# Refining a minibinder against a bacterial response regulator

The target was a two-component system response regulator from a Verrucomicrobiota bacterium, possibly just one domain of it. The site combined a strand, S137 to I140, with a largely hydrophobic helical surface around L151, M157, A158 and W159, flanked by charged residues.

Target sequence: MKGASNSKPMRRHGGSGGARAIPAPGPVVLHIDDDPNDSELFRAAIQQAQLNFDLQSVNSGEHAIDYLNGSGQYQDRERYPLPSLILLDLKMPRANGLEVLKWIRTKCGSAKVPVVMLSGSELKDDMQSAYAHGADSYVIKPLGFAALVELVKSLNMAWLLPAAACRREAGLPRGA

Starting binder: GLVEKLEEIWRGIEDAYQSLDNALSELLRDVLEAGEEDAPEIAEEIIEAQRKLHNVFMILAQAYIRIKGMLEEMERRAQ

Folding the sequences together gives this model.
């Protein structure tokens, strides 16, 4: 009954008695997007790709800032762990994705975490602006679920495998 | 088919990317273990190169995804 909210690490392993097949949570990805359909599609694509991302979703820039600060409803780091990768939607109604990116790069203690911008825009000005504000990659939202599955596999390979991602950043001080 | 050939090429690109990324990680570890006075500057250069390599891989991955989708649609229409 209480299981999910209990925030028990699954993977670490050493004393987790009676747990079952679900492995310990993998790398944490924070998805910042005001469209719940996008978040659900990403979650489904991760499952289809058989990847073990811990996808945390917030639906506004304000919630993203609270999450990264550990403020408000996001104080419990067992439940809301700090991310190894941020997927940031460029367009949100109340908050410009570029403003959130600026905050991450200047005010957030996790300023070195990779940020991948997600956009429907193929315009070079949008892409150049994202890079100028410190984005690590700019990704055009793919059409179709099969393409999304391939995208999450690529995100894993580029940002979340041990050679690229969270282990190295936890052990090394400066950015990834 | 054309899709299968594209997928084979893509696996080759993935392998090359992974080999290079692994080599940069090994180099970074060696530089930091050496502990010389200029190691922090060299390490920062390697880290920056890796971030750029990750981005190049994402650019290639997006191109692959787009091309694959086009070929699959062409094959579907030819059926």
């Amino acid at each position: 009954m209480k299981g999910a909210s209990n925030s028990k690490p699954m993977r670490r392993h050493g004393g987790s008695g009676g747990a079952r097949a679900i492995p310990a949570p993998g790398p944490v990805v924070l998805h910042i997007d005001d469209d719940p359909n996008d978040s659900e599609l990403f979650r489904a694509a991760i499952q289809q790709a058989q990847l073990n991302f811990d996808l945390q979703s917030v639906n506004s820039g304000e919630h993203a800032i609270d999450y990264l600060n550990g403020s408000g409803q996001y104080q419990d780091r067992e439940r809301y762990p700090l991310p190894s990768l941020i997927l940031l939607d460029l367009k949100m109604p109340r908050a410009n994705g570029l403003e959130v990116l600026k905050w991450i790069r200047t005010k957030c203690g996790s300023a070195k975490v990779p940020v991948v911008m997600l956009s429907g825009s193929e315009l070079k000005d949008d892409m150049q602006s994202a890079y100028a504000h410190g984005a690590d990659s700019y990704v055009i939202k793919p059409l179709g679920f099969a393409a999304l599955v391939e995208l999450v596999k690529s995100l894993n390979m580029a940002w979340l495998l041990p050679a690229a991602a969270c282990r190295r950043e936890a052990g090394l001080p400066r950015g990834a | 088919g054309l899709v299968e050939k594209l997928e084979e090429i893509w696996r080759g690109i993935e392998d090359a990317y992974q080999s290079l990324d692994n080599a940069l990680s090994e180099l970074l570890r060696d530089v930091l273990e050496a502990g010389e006075e200029d190691a922090p500057e060299i390490a920062e250069e390697i880290i920056e190169a890796q971030r750029k390599l990750h981005n190049v891989f994402m650019i290639l991955a997006q191109a692959y995804i787009r091309i694959k989708g086009m070929l699959e649609e062409m094959e579907r229409r030819a059926q």

The 79-residue binder met this site mainly with its second helix, aided by its first. Below, residues numbered above 100 are the target's, and all others are the binder's. Each step was compared with the reference, the best design up to that point. All structures and binding outcomes were computed, not measured.

## Step 1: E to A at position 8, Y to F at position 17

Per the model, these changes probably enhanced recognition of the target, and both were carried into a new reference. On the first helix, F17 still lay against M157 and A158 but gave up tyrosine's hydrogen bonding to their backbone, so a nonpolar ring seemed sufficient. Position 8 had no lasting contact in either form. The pose also shifted, and neither change could be credited alone.

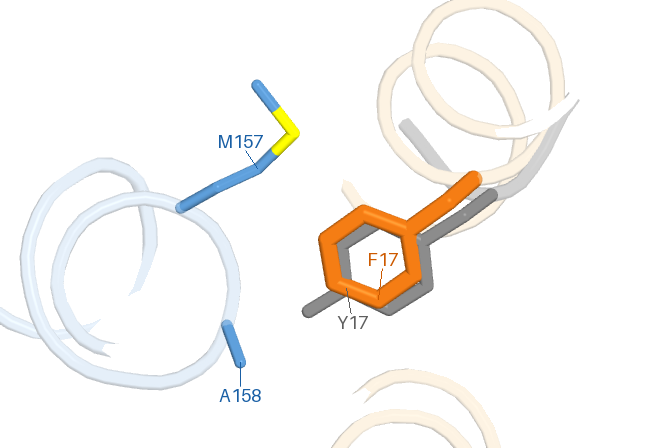
Y to F at position 17 beside target M157 and A158, with the old side chain gray, the new one orange and target residues blue. In every panel, a dashed line is a polar contact in that particular model; the text counts only contacts that most of the models share.

## Step 2: W to M at position 10, D to M at position 21

Consider this pair, which greatly worsened predicted binding and was dropped. Both first-helix positions were peripheral: 10 grazed S154 before and after, while 21 lost a faint contact with P162. The damage may have been indirect, since the binder moved, breaking hydrogen bonds from R51 to the K112 backbone and from N55 to S137.

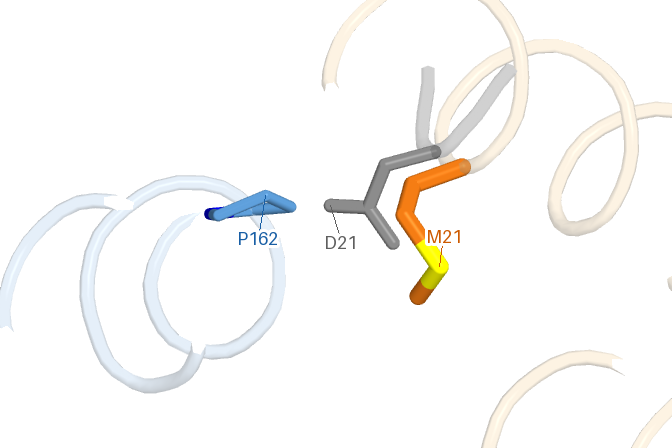
D to M at position 21, with target P162.

## Step 3: E to G at position 36, I to R at position 47, H to S at position 54

Predicted affinity improved after these changes, and the variant became the reference. On the second helix, the smaller S54 preserved histidine's hydrogen bond to the A158 backbone and its packing against A158 and W159. Neither loop position 36 nor helical position 47 engaged the target steadily. Elsewhere, E44 formed a salt bridge with K112, and R51 no longer sat near the like-charged R105. Better electrostatics may have helped, though no single change was isolated.

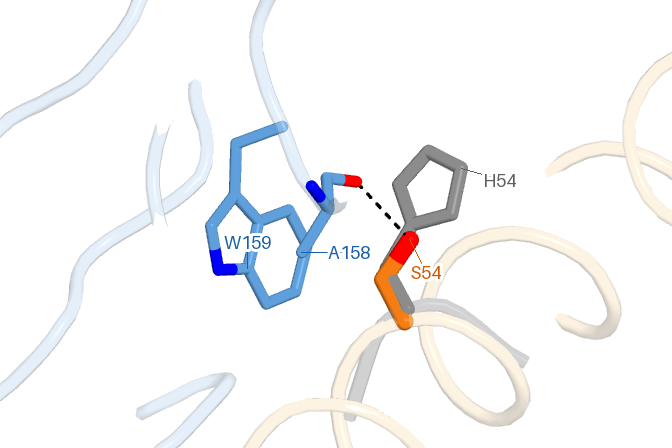
H to S at position 54, with target A158 and W159.

## Step 4: R to H at position 51, I to K at position 65

Introduced into the second helix, these changes severely compromised predicted affinity and were discarded. H51 looked harmless, staying against W159 and trading an unfavorable approach to K112 for a hydrogen bond with D136. However, I65 had nestled against A147, E150 and L151, whereas K65 reached only A147, and the K68 salt bridge to E150 disappeared. A charged side chain plausibly suited this partly hydrophobic patch poorly.

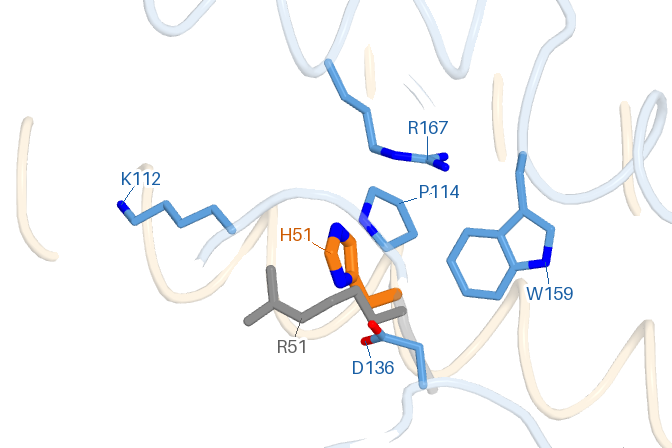
R to H at position 51, with target K112, D136 and W159 among the residues drawn.

## Step 5: F to L at position 57, Q to D at position 62

This variant was predicted to be a weaker binder than the reference, which was retained. In the second helix, L57 kept M157 and A158 but missed S154. Q62 had hydrogen bonded to the backbone of Y138 and I140 while resting on V139, and D62 merely brushed that strand. Aspartate is shorter and lacks glutamine's donor group, which could explain the lost bonds.

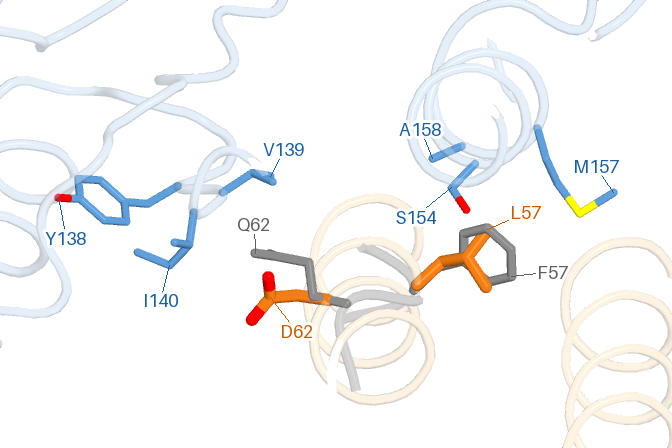
F to L at position 57 and Q to D at position 62, with target Y138 to I140, S154, M157 and A158.

## Step 6: F to L at position 17, F to L at position 57

Following these changes, the binder was expected to bind more weakly, so the reference stood. The two rings, one from each helix, had both covered M157 and A158. L17 made no stable contact, L57 again missed S154, and E14 came away from M157. Hydrophobicity alone apparently could not replace the reach of the aromatic pair.

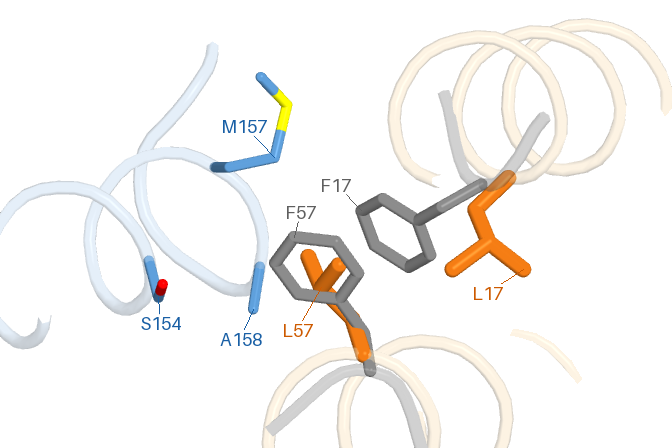
F to L at positions 17 and 57, with target S154, M157 and A158.

## Step 7: E to L at position 14, S to A at position 54, I to F at position 65

Per the model, this set probably impaired recognition, and it was not kept. L14 only skimmed M157, where glutamate had packed. A54, lacking a hydroxyl, lost the hydrogen bond to A158. F65 contacted only E150, suggesting a poor fit for the ring, and K68 lost its salt bridge. New peripheral contacts, including a salt bridge from D21 to R167, did not compensate.

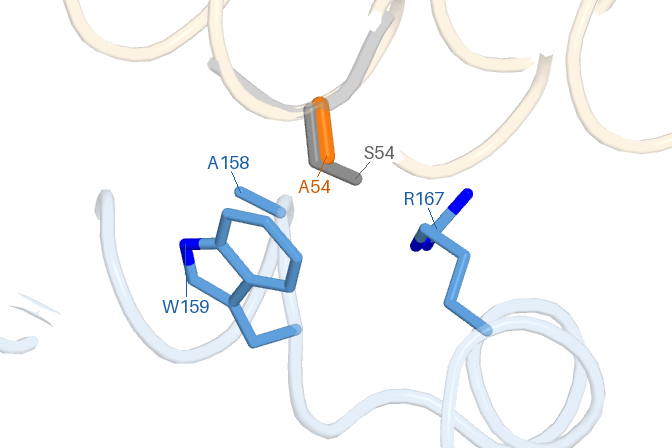
S to A at position 54, with target A158, W159 and R167.

## Step 8: R to W at position 51, N to I at position 55, M to F at position 58

Consider these second-helix changes, which sharply worsened modelled binding and were rejected. W51 and F58 both touched more of the target than their predecessors, but I55 could not reproduce asparagine's hydrogen bonds to Y131 and S137. The bond from Q62 to Y138 and the salt bridge from E44 to K112 also vanished. Added bulk seemed a poor trade for these polar anchors.

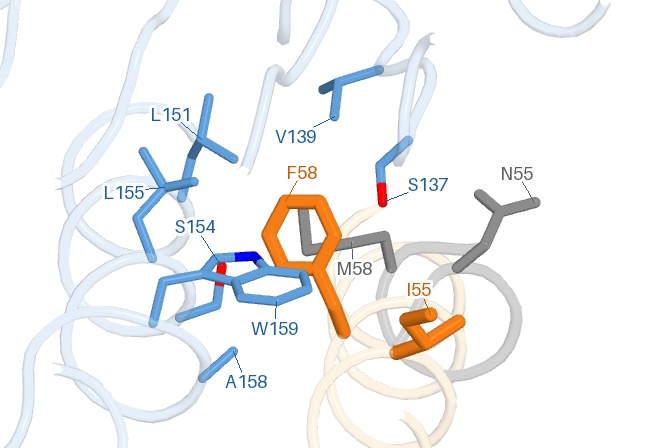
M to F at position 58 and N to I at position 55, with target residues including S137, V139, L155 and W159.

## Step 9: S to W at position 25, R to K at position 51, Q to Y at position 62

Predicted affinity was greatly reduced after this trio, leaving the reference in place. Serine 25 had only grazed P162, whereas W25 packed against C166, R167 and L172. K51 left W159 and formed a salt bridge with D136. Against these apparent gains, the pose shifted and Y62 rested on I140 without glutamine's backbone hydrogen bonds, a plausible source of the loss.

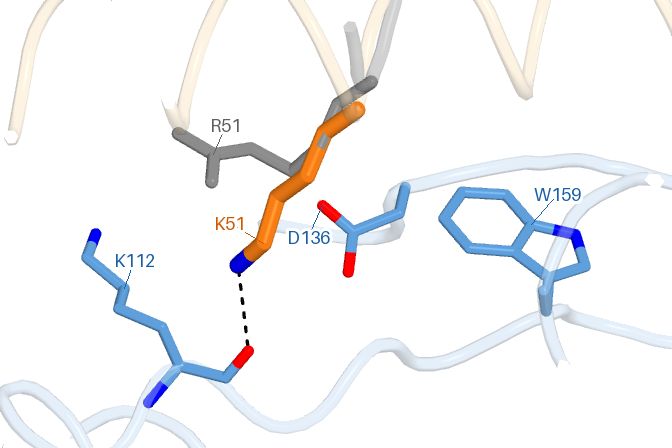
R to K at position 51, with target K112, D136 and W159.

## Step 10: E to I at position 14, S to E at position 25, F to M at position 57

Introduced together, these changes lowered computed affinity and were set aside. I14 maintained packing on M157, and E25 stayed marginal. M57 in the binder held only the target's M157, losing S154 and A158, again suggesting that a ring covered this surface better. Fresh contacts with R167 did not rescue the variant.

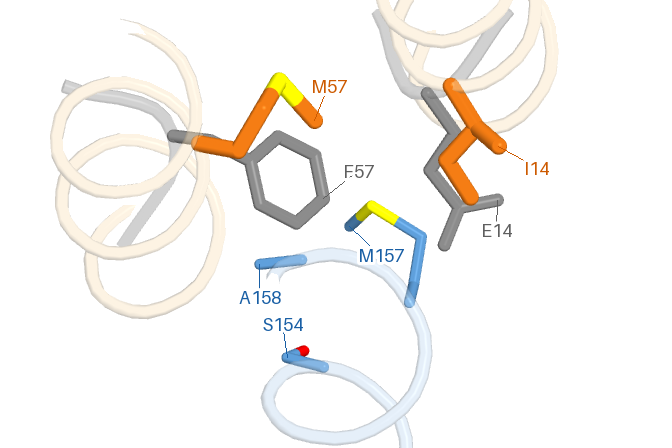
F to M at position 57 and E to I at position 14, with target S154, M157 and A158.

## Step 11: E to R at position 14, R to V at position 29, Q to L at position 62

This variant was predicted to be far weaker than the reference and went no further. It could not be placed reliably on the target, so its contacts were unknown. Previously, E14 had leaned on M157 and R29 had brushed E169. Leucine cannot form the side-chain hydrogen bonds of Q62, making that change a reasonable suspect.

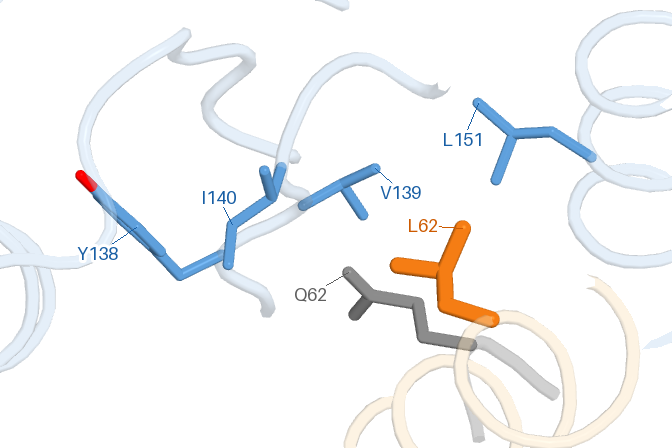
Q to L at position 62, overlaid on the reference pose, with target Y138, V139, I140 and L151.

## Step 12: R to F at position 29, S to E at position 54, F to Y at position 57

Following these changes, modelled binding was weaker, and the reference remained. F29 made no steady contact, while Y57 preserved phenylalanine's packing. E54 gained salt bridges with R167 and R168 and a hydrogen bond to W159, but abandoned A158. N55 also lost packing against D136 and S137. The longer, charged side chain at 54 may have unsettled this central region.

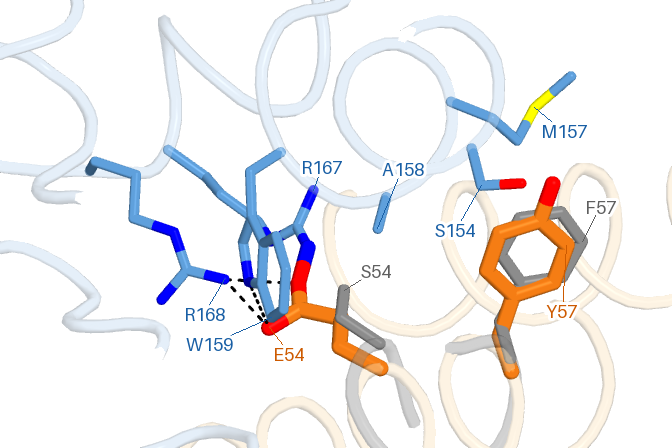
S to E at position 54 and F to Y at position 57, with target S154, M157 to W159, R167 and R168.

## Step 13: E to F at position 44, N to S at position 55, I to K at position 65

Per the model, these changes probably impaired recognition severely, and none was adopted. No dependable pose emerged. Each removed a side chain with a role in the reference: E44 paired with K112, N55 bonded to Y131 and S137, and I65 packed near L151. Their separate costs could not be resolved.

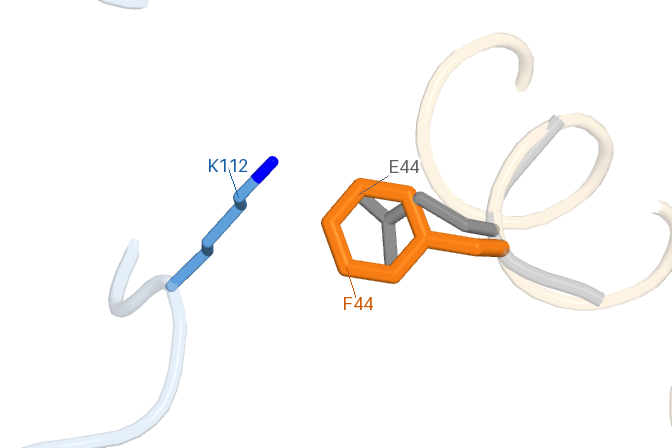
E to F at position 44, overlaid on the reference pose, with target K112.

## Step 14: D to S at position 21, F to Y at position 57

Consider this pair, which left predicted binding about the same and did not replace the reference. S21 grazed P162 as aspartate had, and Y57 covered S154, M157 and A158, although E14 slipped off M157. Tyrosine thus seemed tolerated, suggesting that the loss in step 12 came from the accompanying changes.

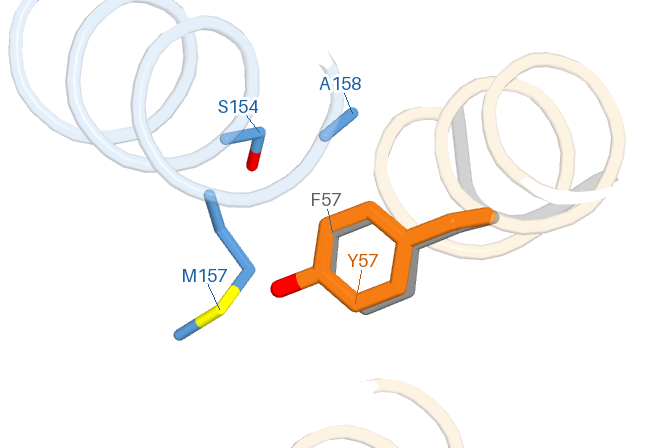
F to Y at position 57, with target S154, M157 and A158.

## Step 15: S to R at position 54, Q to Y at position 62

Computed affinity fell steeply after these changes, which were not retained. R54 preserved serine's contacts and added P162, though N55 lost its packing on D136. As in step 9, Y62 touched I140 but made no backbone hydrogen bonds, pointing to position 62 as the likelier cause.

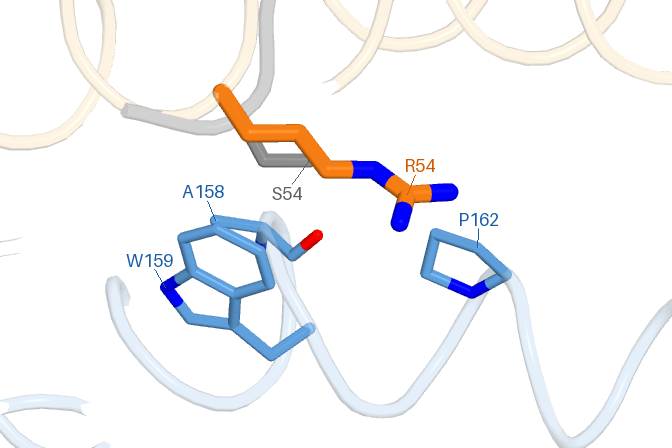
S to R at position 54, with target A158, W159 and P162.

## Step 16: E to Y at position 14, A to V at position 61, Q to L at position 62

Introduced into the binder, this set badly compromised predicted affinity and was discarded. The variant had no trustworthy pose to inspect. Y14 and V61 added bulk where the reference approached M157 and S154, respectively, while L62 again removed the amide that had bonded to the strand.

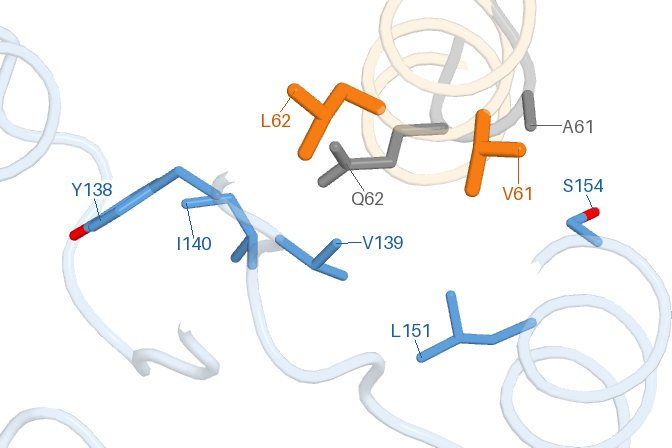
Q to L at position 62 and A to V at position 61, overlaid on the reference pose, with target Y138 to I140, L151 and S154.

## The final design and what the target wants

The best design was the reference from step 3, carrying A8, F17, G36, R47 and S54. It was predicted to bind far better than the start, with a confidently modelled interface.

Final binder: GLVEKLEAIWRGIEDAFQSLDNALSELLRDVLEAGGEDAPEIAEEIREAQRKLSNVFMILAQAYIRIKGMLEEMERRAQ

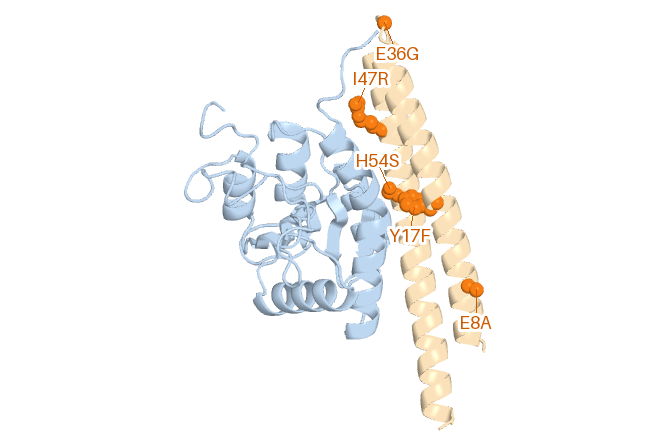
The final complex, with the target pale blue, the binder pale orange and side chains that differ from the start as orange spheres.

The predictions favored aromatic rings at binder positions 17 and 57 over target M157 and A158, with F at 17 and either F or Y at 57. Beside them, flexible M58 packed against L155 and W159, and branched, aliphatic I65 against A147 and L151.

They also favored precise polar partners: Q62 for the Y138 and I140 backbone, N55 for Y131 and S137, and a small hydrogen bond donor, S54, for the A158 backbone. At the edges, acidic E44 complemented K112 and basic K68 complemented E150.

Changes always came in groups, so individual preferences remained inferences. Still, every variant lacking Q62, N55 or I65 fared worse, as did every one lacking a ring at 57. The predictions argued against replacing these, and against sacrificing central contacts for extra bulk or peripheral salt bridges to R167.